# Nanobody substitutions against a RidA family protein

The target is a RidA family protein from Ruminococcus.

Target sequence: MDFERVNIKGGSAYEDVAGYSRIVKAGPFVYVSGTTSVTPEGTVYGEGDPYEQAKYIFNKLVGLLEENGVSREEVVKVNIFATKSSYNNEITRAYSEYFKESRPCCTWIGIKELNRPTQLVEIEMQAIVGAKA

Starting nanobody, numbered sequentially rather than by an antibody scheme: QVQLQESGGGLVQAGGSLRLSCAASGRVTSDMIYGWYRQAPGKERELVATIFGDGSTNYADSVRGRFTIARDNAKNTVYLQMNSLNPEDTAVYYCNALENPKHPSDTFEYWGQGTQVTVSS

Computed backbone of the complex, before any changes:
Amino acid sequence: MDFERVNIKGGSAYEDVAGYSRIVKAGPFVYVSGTTSVTPEGTVYGEGDPYEQAKYIFNKLVGLLEENGVSREEVVKVNIFATKSSYNNEITRAYSEYFKESRPCCTWIGIKELNRPTQLVEIEMQAIVGAKA
Amino acid sequence: QVQLQESGGGLVQAGGSLRLSCAASGRVTSDMIYGWYRQAPGKERELVATIFGDGSTNYADSVRGRFTIARDNAKNTVYLQMNSLNPEDTAVYYCNALENPKHPSDTFEYWGQGTQVTVSS
């Protein structure tokens, strides 16, 4: 079975320099690169606020997925990387607001750092078109 | 926190040359990654050339051998020498700077306002 593949940009110049996509759709399978709350203006949204950062990221990624024919109910896996374990309650609250109904698989782990100390959380996703919860 | 200003655009006949400059100011570091992008009317912005902190370069196939990117860290200036220009090179050219990322996701980037290059046949 040969899948049609579409590479979808997220707007970052580093995607072009390093050669990666924000989203790849390969047939029904959808992969979303790790994303933080960096705005188009190059600032970190929700500084000091892991809930607001996670909410921003979910809104951005769900929006981009929907623009490309993929609904939030088709998300099957969410991976969350946070710079402190103490952020868990705030990040879980944001996650639940988007996904408590569809209940994708979820991994949450602590990491040492992101590009700036003001970036508190990074999120990646996977979806399968046609696999609505 | 980084400001970029392009200059050197203009009108040139096919086969001609132009040199674009991009002056960087603010919290500029020697390991920043600079690039030139261009956007023609009705088309997506495309990466033309990249220069890394170590001086290595990369070019789009459409300009390889005709364009040269260079940097002068003492002046915080990046150049694009454009030779053998043709009408398909007509576009607004943008300078871009990236903070050298520790991780690949969501790097911090800065853009200039753009400079118009028009190549007449």

Every structure and binding outcome here is a computed prediction, with no affinity measurement behind it.

## Round 1

Q: In the binder's CDR3 loop, T107 rests against target Y14. What does T107M do?

A: It is predicted to bind far more weakly, so the starting design remains the running best. The variant cannot be placed reliably on the target, perhaps because methionine is too long for this space.

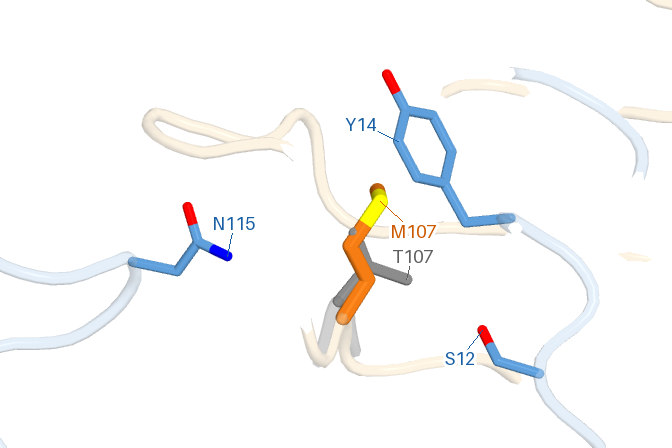
T107M near target S12, Y14 and N115, with the old side chain gray, the new one orange and target residues blue. Here and below, any dashes link polar atoms that lie close in one sampled model; some don't hold up in repeat predictions, and the text doesn't count them.

## Round 2

Q: CDR3 residue H103 touches target E113, L114 and N115 and hydrogen-bonds to the E113 backbone. How does H103R fare?

A: It ranks worse and is dropped. Arginine forms a salt bridge with E113 but gives up packing against L114 and N115, while binder P104 and S105 lose backbone hydrogen bonds. The charge pair apparently cannot replace a well-seated ring.

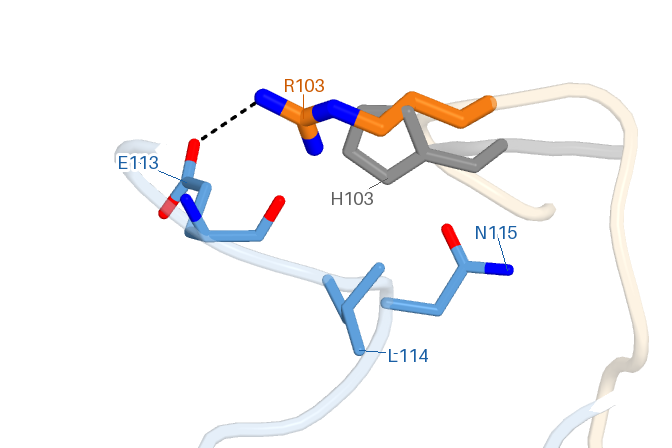
H103R beside target E113, L114 and N115.

## Round 3

Q: The backbone of CDR3 residue P104 hydrogen-bonds to target Y20. What follows from P104M?

A: Predicted affinity increases, and P104M joins the running best. Methionine nestles against target Y14, A18 and Y20. Covering this hydrophobic patch probably outweighs the losses, which include the Y20 hydrogen bond.

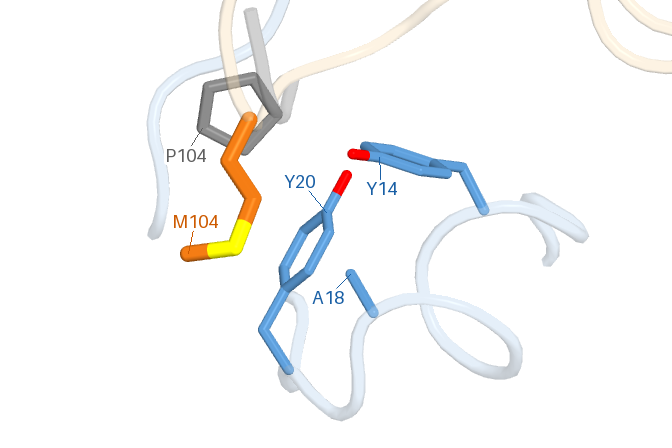
P104M with target Y14, A18 and Y20.

## Round 4

Q: In CDR3, L98 touches target Y14 and V17, T107 meets Y14, and F108 contacts V38, V44 and R116. What happens with L98Q, T107V and F108Y together?

A: The variant ranks far worse and is discarded. Q98 trades target V17 for A13, V107 stays on Y14, and Y108 gains a hydrogen bond to T118. Binder L47 loses V17, and M104 loses Y14. A polar glutamine may disturb this hydrophobic cluster, though no substitution is isolated.

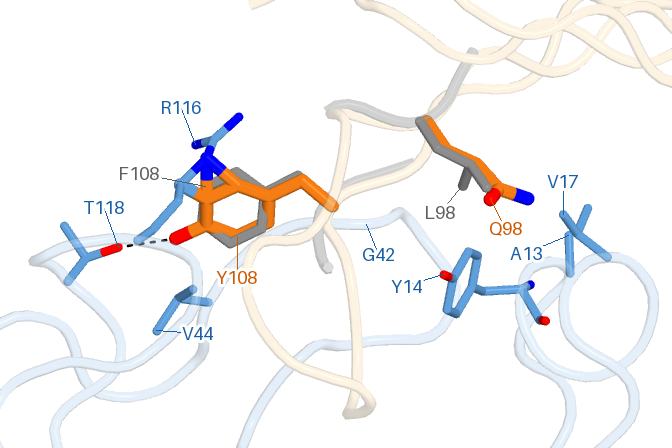
F108Y and L98Q among target A13, Y14, V17, G42, V44, R116 and T118.

## Round 5

Q: CDR2 residue F52 touches target V17. In CDR3, L98 contacts target Y14 and V17, and E99 forms a salt bridge with R116. What is the effect of F52S, L98Y and E99G?

A: They are expected to hurt greatly and are not kept. No dependable binding geometry emerges. Removing a ring and a charge while enlarging position 98 could each contribute.

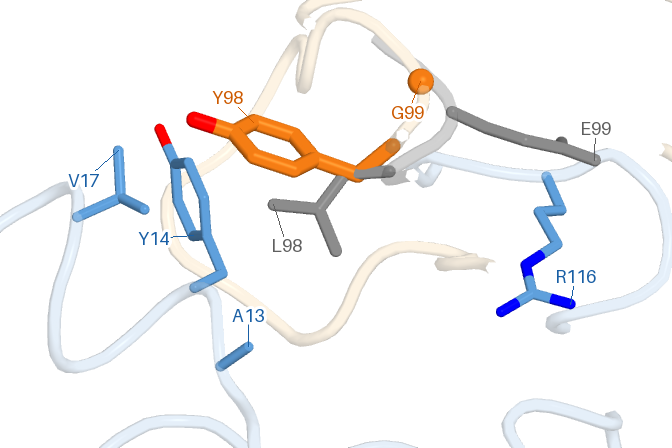
L98Y and E99G with target A13, Y14, V17 and R116.

## Round 6

Q: CDR2 residue N58 has no consistent target partner. Binder H103 touches target L114 and N115, while M104 covers Y14, A18 and Y20. How do N58I, H103Y and M104P compare with the running best?

A: Predicted affinity decreases, so none is retained. I58 only grazes target V17, Y103 hydrogen-bonds to E113, and P104 just brushes Y14. Binder S105 loses its bond to target E122. Given round 3, losing methionine is a plausible cause.

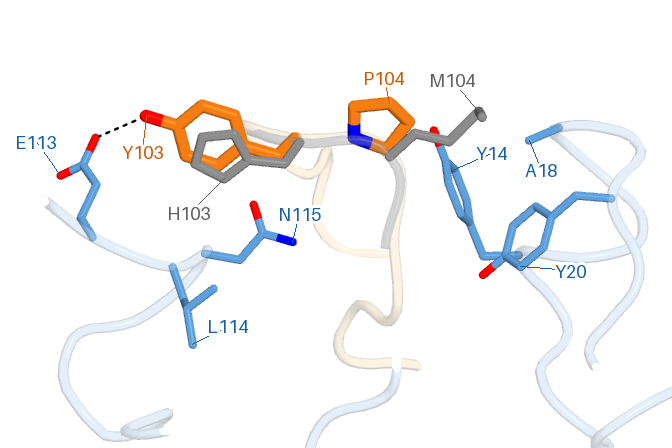
H103Y and M104P near target Y14, A18, Y20, E113, L114 and N115.

## Round 7

Q: Binder H103 still lies against target L114 and N115. What does H103Y do alone?

A: This variant is predicted to bind more tightly and becomes the running best. Tyrosine keeps those contacts and adds packing and a hydrogen bond with target E113, which likely explains the gain. That points to the other substitutions as the trouble in round 6.

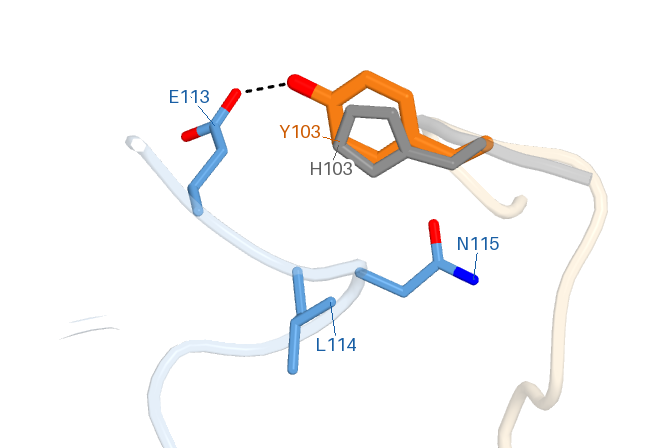
H103Y beside target E113, L114 and N115.

## Round 8

Q: Binder M104 spans target Y14, A18 and Y20. How does M104V rank?

A: It ranks worse, so methionine stays. Valine touches only Y20. Although hydrophobic, it seems too short to cover the whole patch.

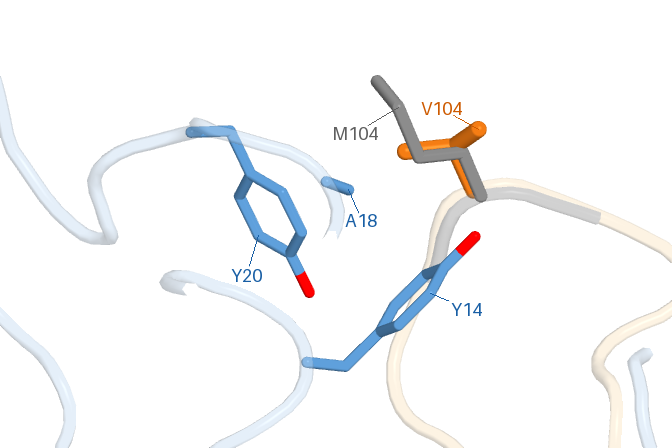
M104V with target Y14, A18 and Y20.

## Round 9

Q: Binder Y103 lies along target E113, L114 and N115, hydrogen-bonding to E113. What comes of Y103S?

A: Weaker binding is predicted, and the running best stands. Serine keeps only the backbone hydrogen bond to N115. Binder K102 now leans on E113 and L114 but loses its salt bridge to E113, apparently a poor substitute for the ring.

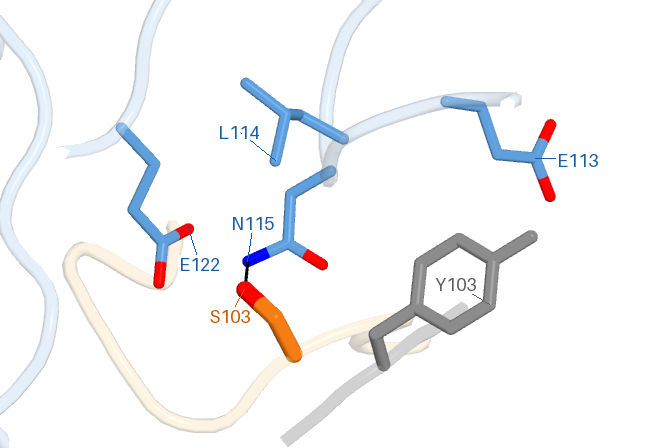
Y103S near target E113, L114, N115 and E122.

## Round 10

Q: In CDR3, E99 pairs with target R116 and P101 touches Y14. Binder D106 forms a salt bridge with target R22 and hydrogen-bonds to T36. What do E99W, P101I and D106L do?

A: Predicted affinity decreases sharply, and the set is rejected. The modelled complex is too uncertain to read. Swapping paired acids for hydrophobic residues is a likely cause, but the effects cannot be separated.

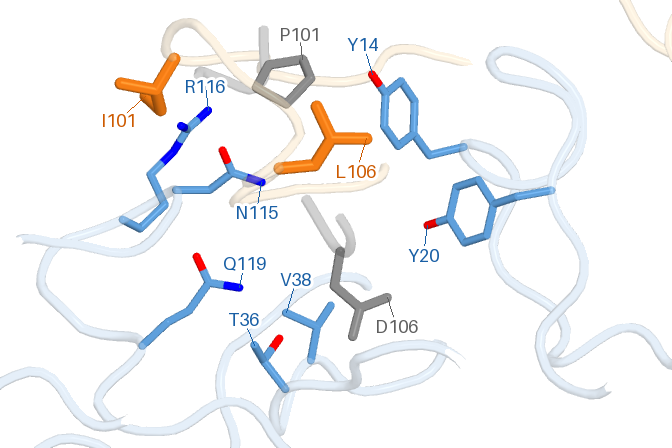
D106L and P101I, overlaid on the earlier design's pose, with target Y14, Y20, T36, V38, N115, R116 and Q119.

## Round 11

Q: Binder Y103 hydrogen-bonds to target E113 and also touches L114 and N115. Does Y103W help or hurt?

A: It is expected to hurt, so tyrosine remains. Tryptophan touches the same residues without the E113 hydrogen bond, and binder S105 loses its backbone bond to N115. An aromatic ring alone appears unable to match tyrosine.

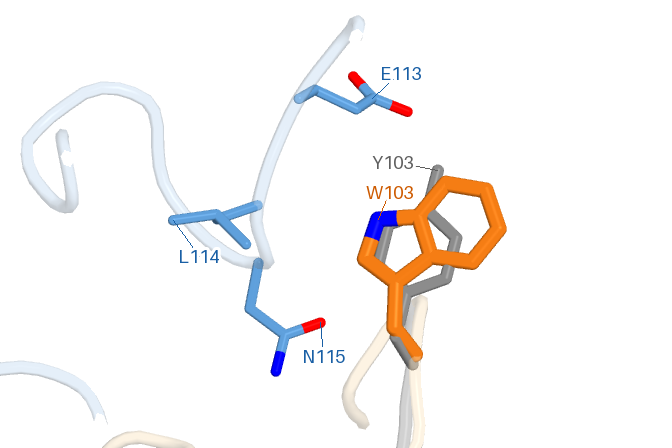
Y103W beside target E113, L114 and N115.

## Round 12

Q: With binder Y103 again set against target E113, L114 and N115, how does Y103M fare?

A: It ranks worse than the running best and is set aside. Methionine reaches E113 and L114 but loses the E113 hydrogen bond and the packing against N115. This suggests that tyrosine's ring and hydroxyl both matter.

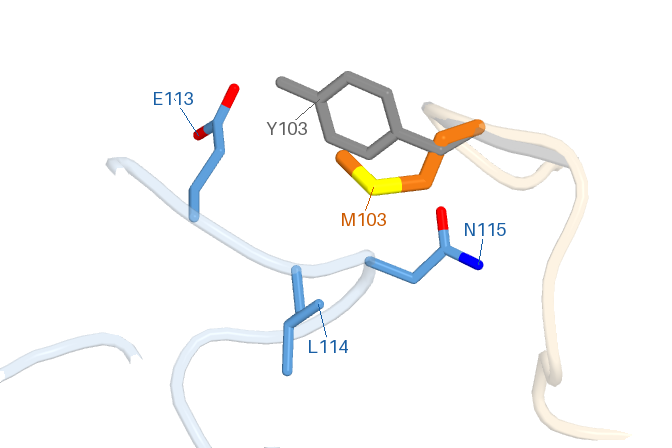
Y103M beside target E113, L114 and N115.

## Round 13

Q: Late in CDR3, T107 touches target Y14, and F108 contacts V38, G42, T43, V44 and R116. Binder E109 hydrogen-bonds to target S12 and the A13 backbone. What results from T107V, F108P and E109N?

A: Predicted affinity increases, and all three enter the running best. V107 touches target Y14 and N115, P108 keeps only R116, and N109 switches to a main-chain hydrogen bond with the G42 backbone. Proline may shape the loop to favor that pairing, but the credit belongs to the set.

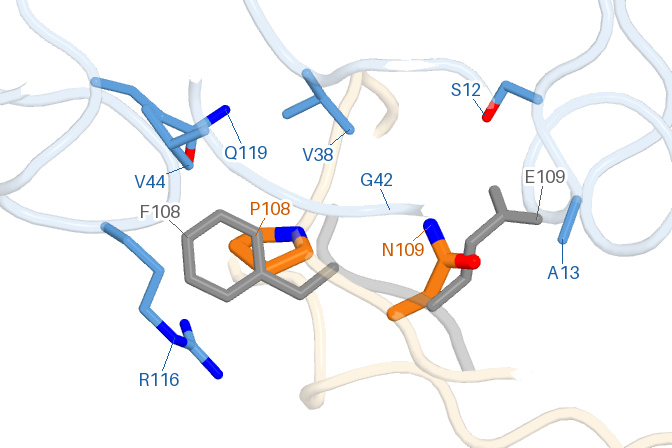
F108P and E109N among target S12, A13, V38, G42, V44, R116 and Q119.

## Round 14

Q: Binder M104 covers target Y14, A18 and Y20, V107 touches Y14 and N115, and N109 pairs with the G42 backbone. What about M104P, V107T and N109Q?

A: The variant is predicted to bind much more weakly and is dropped. P104 hardly reaches target Y14, T107 loses N115, and Q109 leaves G42 to bond with the G11 and A13 backbones. Undoing earlier gains probably adds up, though each share is unknown.

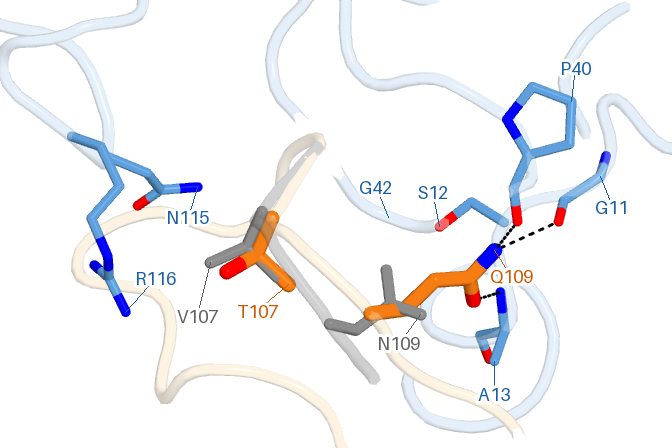
N109Q and V107T with target G11, S12, A13, P40, G42, N115 and R116.

## Round 15

Q: N96, at the base of CDR3, makes only glancing contact with target A13. What does N96Y change?

A: It ranks far worse, leaving the running best intact. Tyrosine reaches target V17 while binder L98 loses it, and framework Y37 gains a hydrogen bond to target D16. The bulky ring may displace a better-fitting leucine contact.

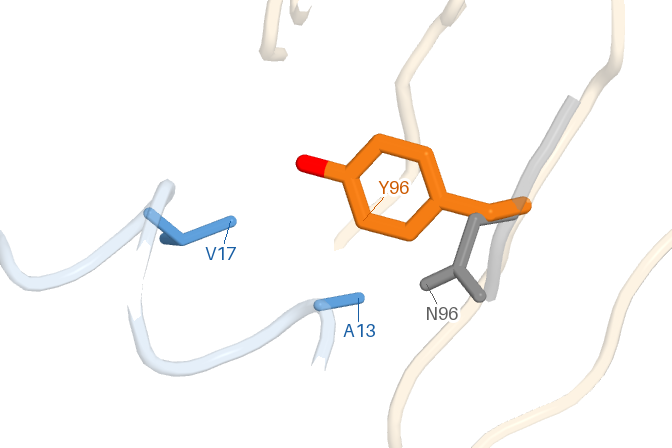
N96Y near target A13 and V17.

## Round 16

Q: Binder N109 and target G42 share a backbone hydrogen bond. How does N109D compare?

A: It is expected to hurt, so asparagine stays. The G42 bond persists, and the contacts do not explain the result. Repulsion from nearby target E41 is one possibility.

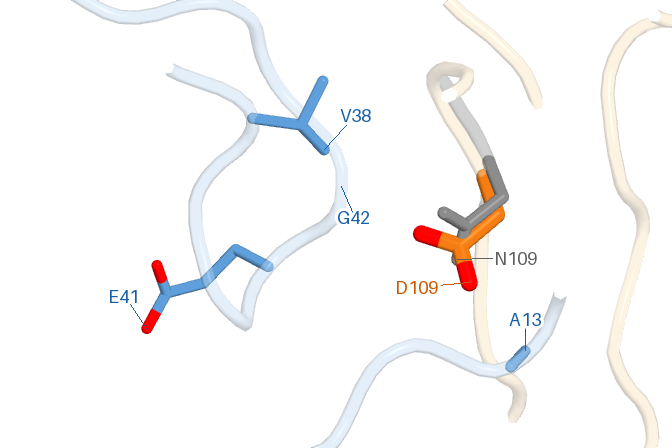
N109D with target A13, V38, E41 and G42.

## What the predictions favor

The overall best design comes from round 13. It carries H103Y, P104M, T107V, F108P and E109N, ranks far better than the start and has a confidently modelled interface.

Final sequence: QVQLQESGGGLVQAGGSLRLSCAASGRVTSDMIYGWYRQAPGKERELVATIFGDGSTNYADSVRGRFTIARDNAKNTVYLQMNSLNPEDTAVYYCNALENPKYMSDVPNYWGQGTQVTVSS

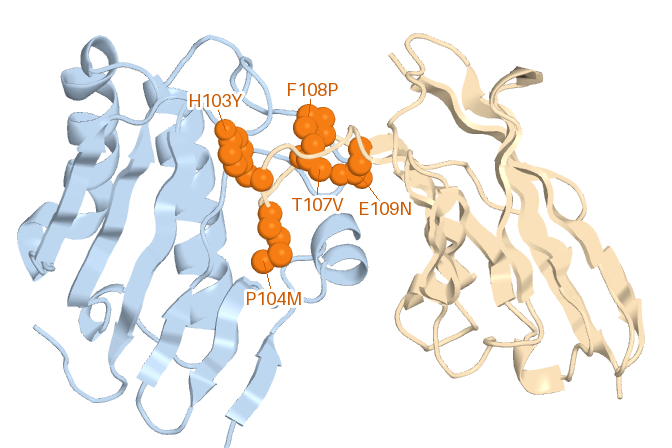
The final complex, with the target pale blue, the binder pale orange and side chains that differ from the start as orange spheres.

CDR3 carries most of the interface. The clearest predicted preferences are tyrosine at 103, offering a ring and hydroxyl to target E113–N115, and a long hydrophobic methionine at 104 for target Y14, A18 and Y20. Binder V107, P108 and N109 are favored as a group.

The predictions also support keeping binder E99 and D106 acidic, opposite target R116 and R22, and F52 and L98 hydrophobic around target V17, although these change only in combinations. Binder Y37, L47 and T50 contact the target's A13–V17 stretch but remain untested.

The predictions disfavor tyrosine at 96, methionine at 107, aspartate at 109, short side chains at 104 and every tested replacement for Y103. A new salt bridge or hydrogen bond is not expected to guarantee a gain when existing packing is lost.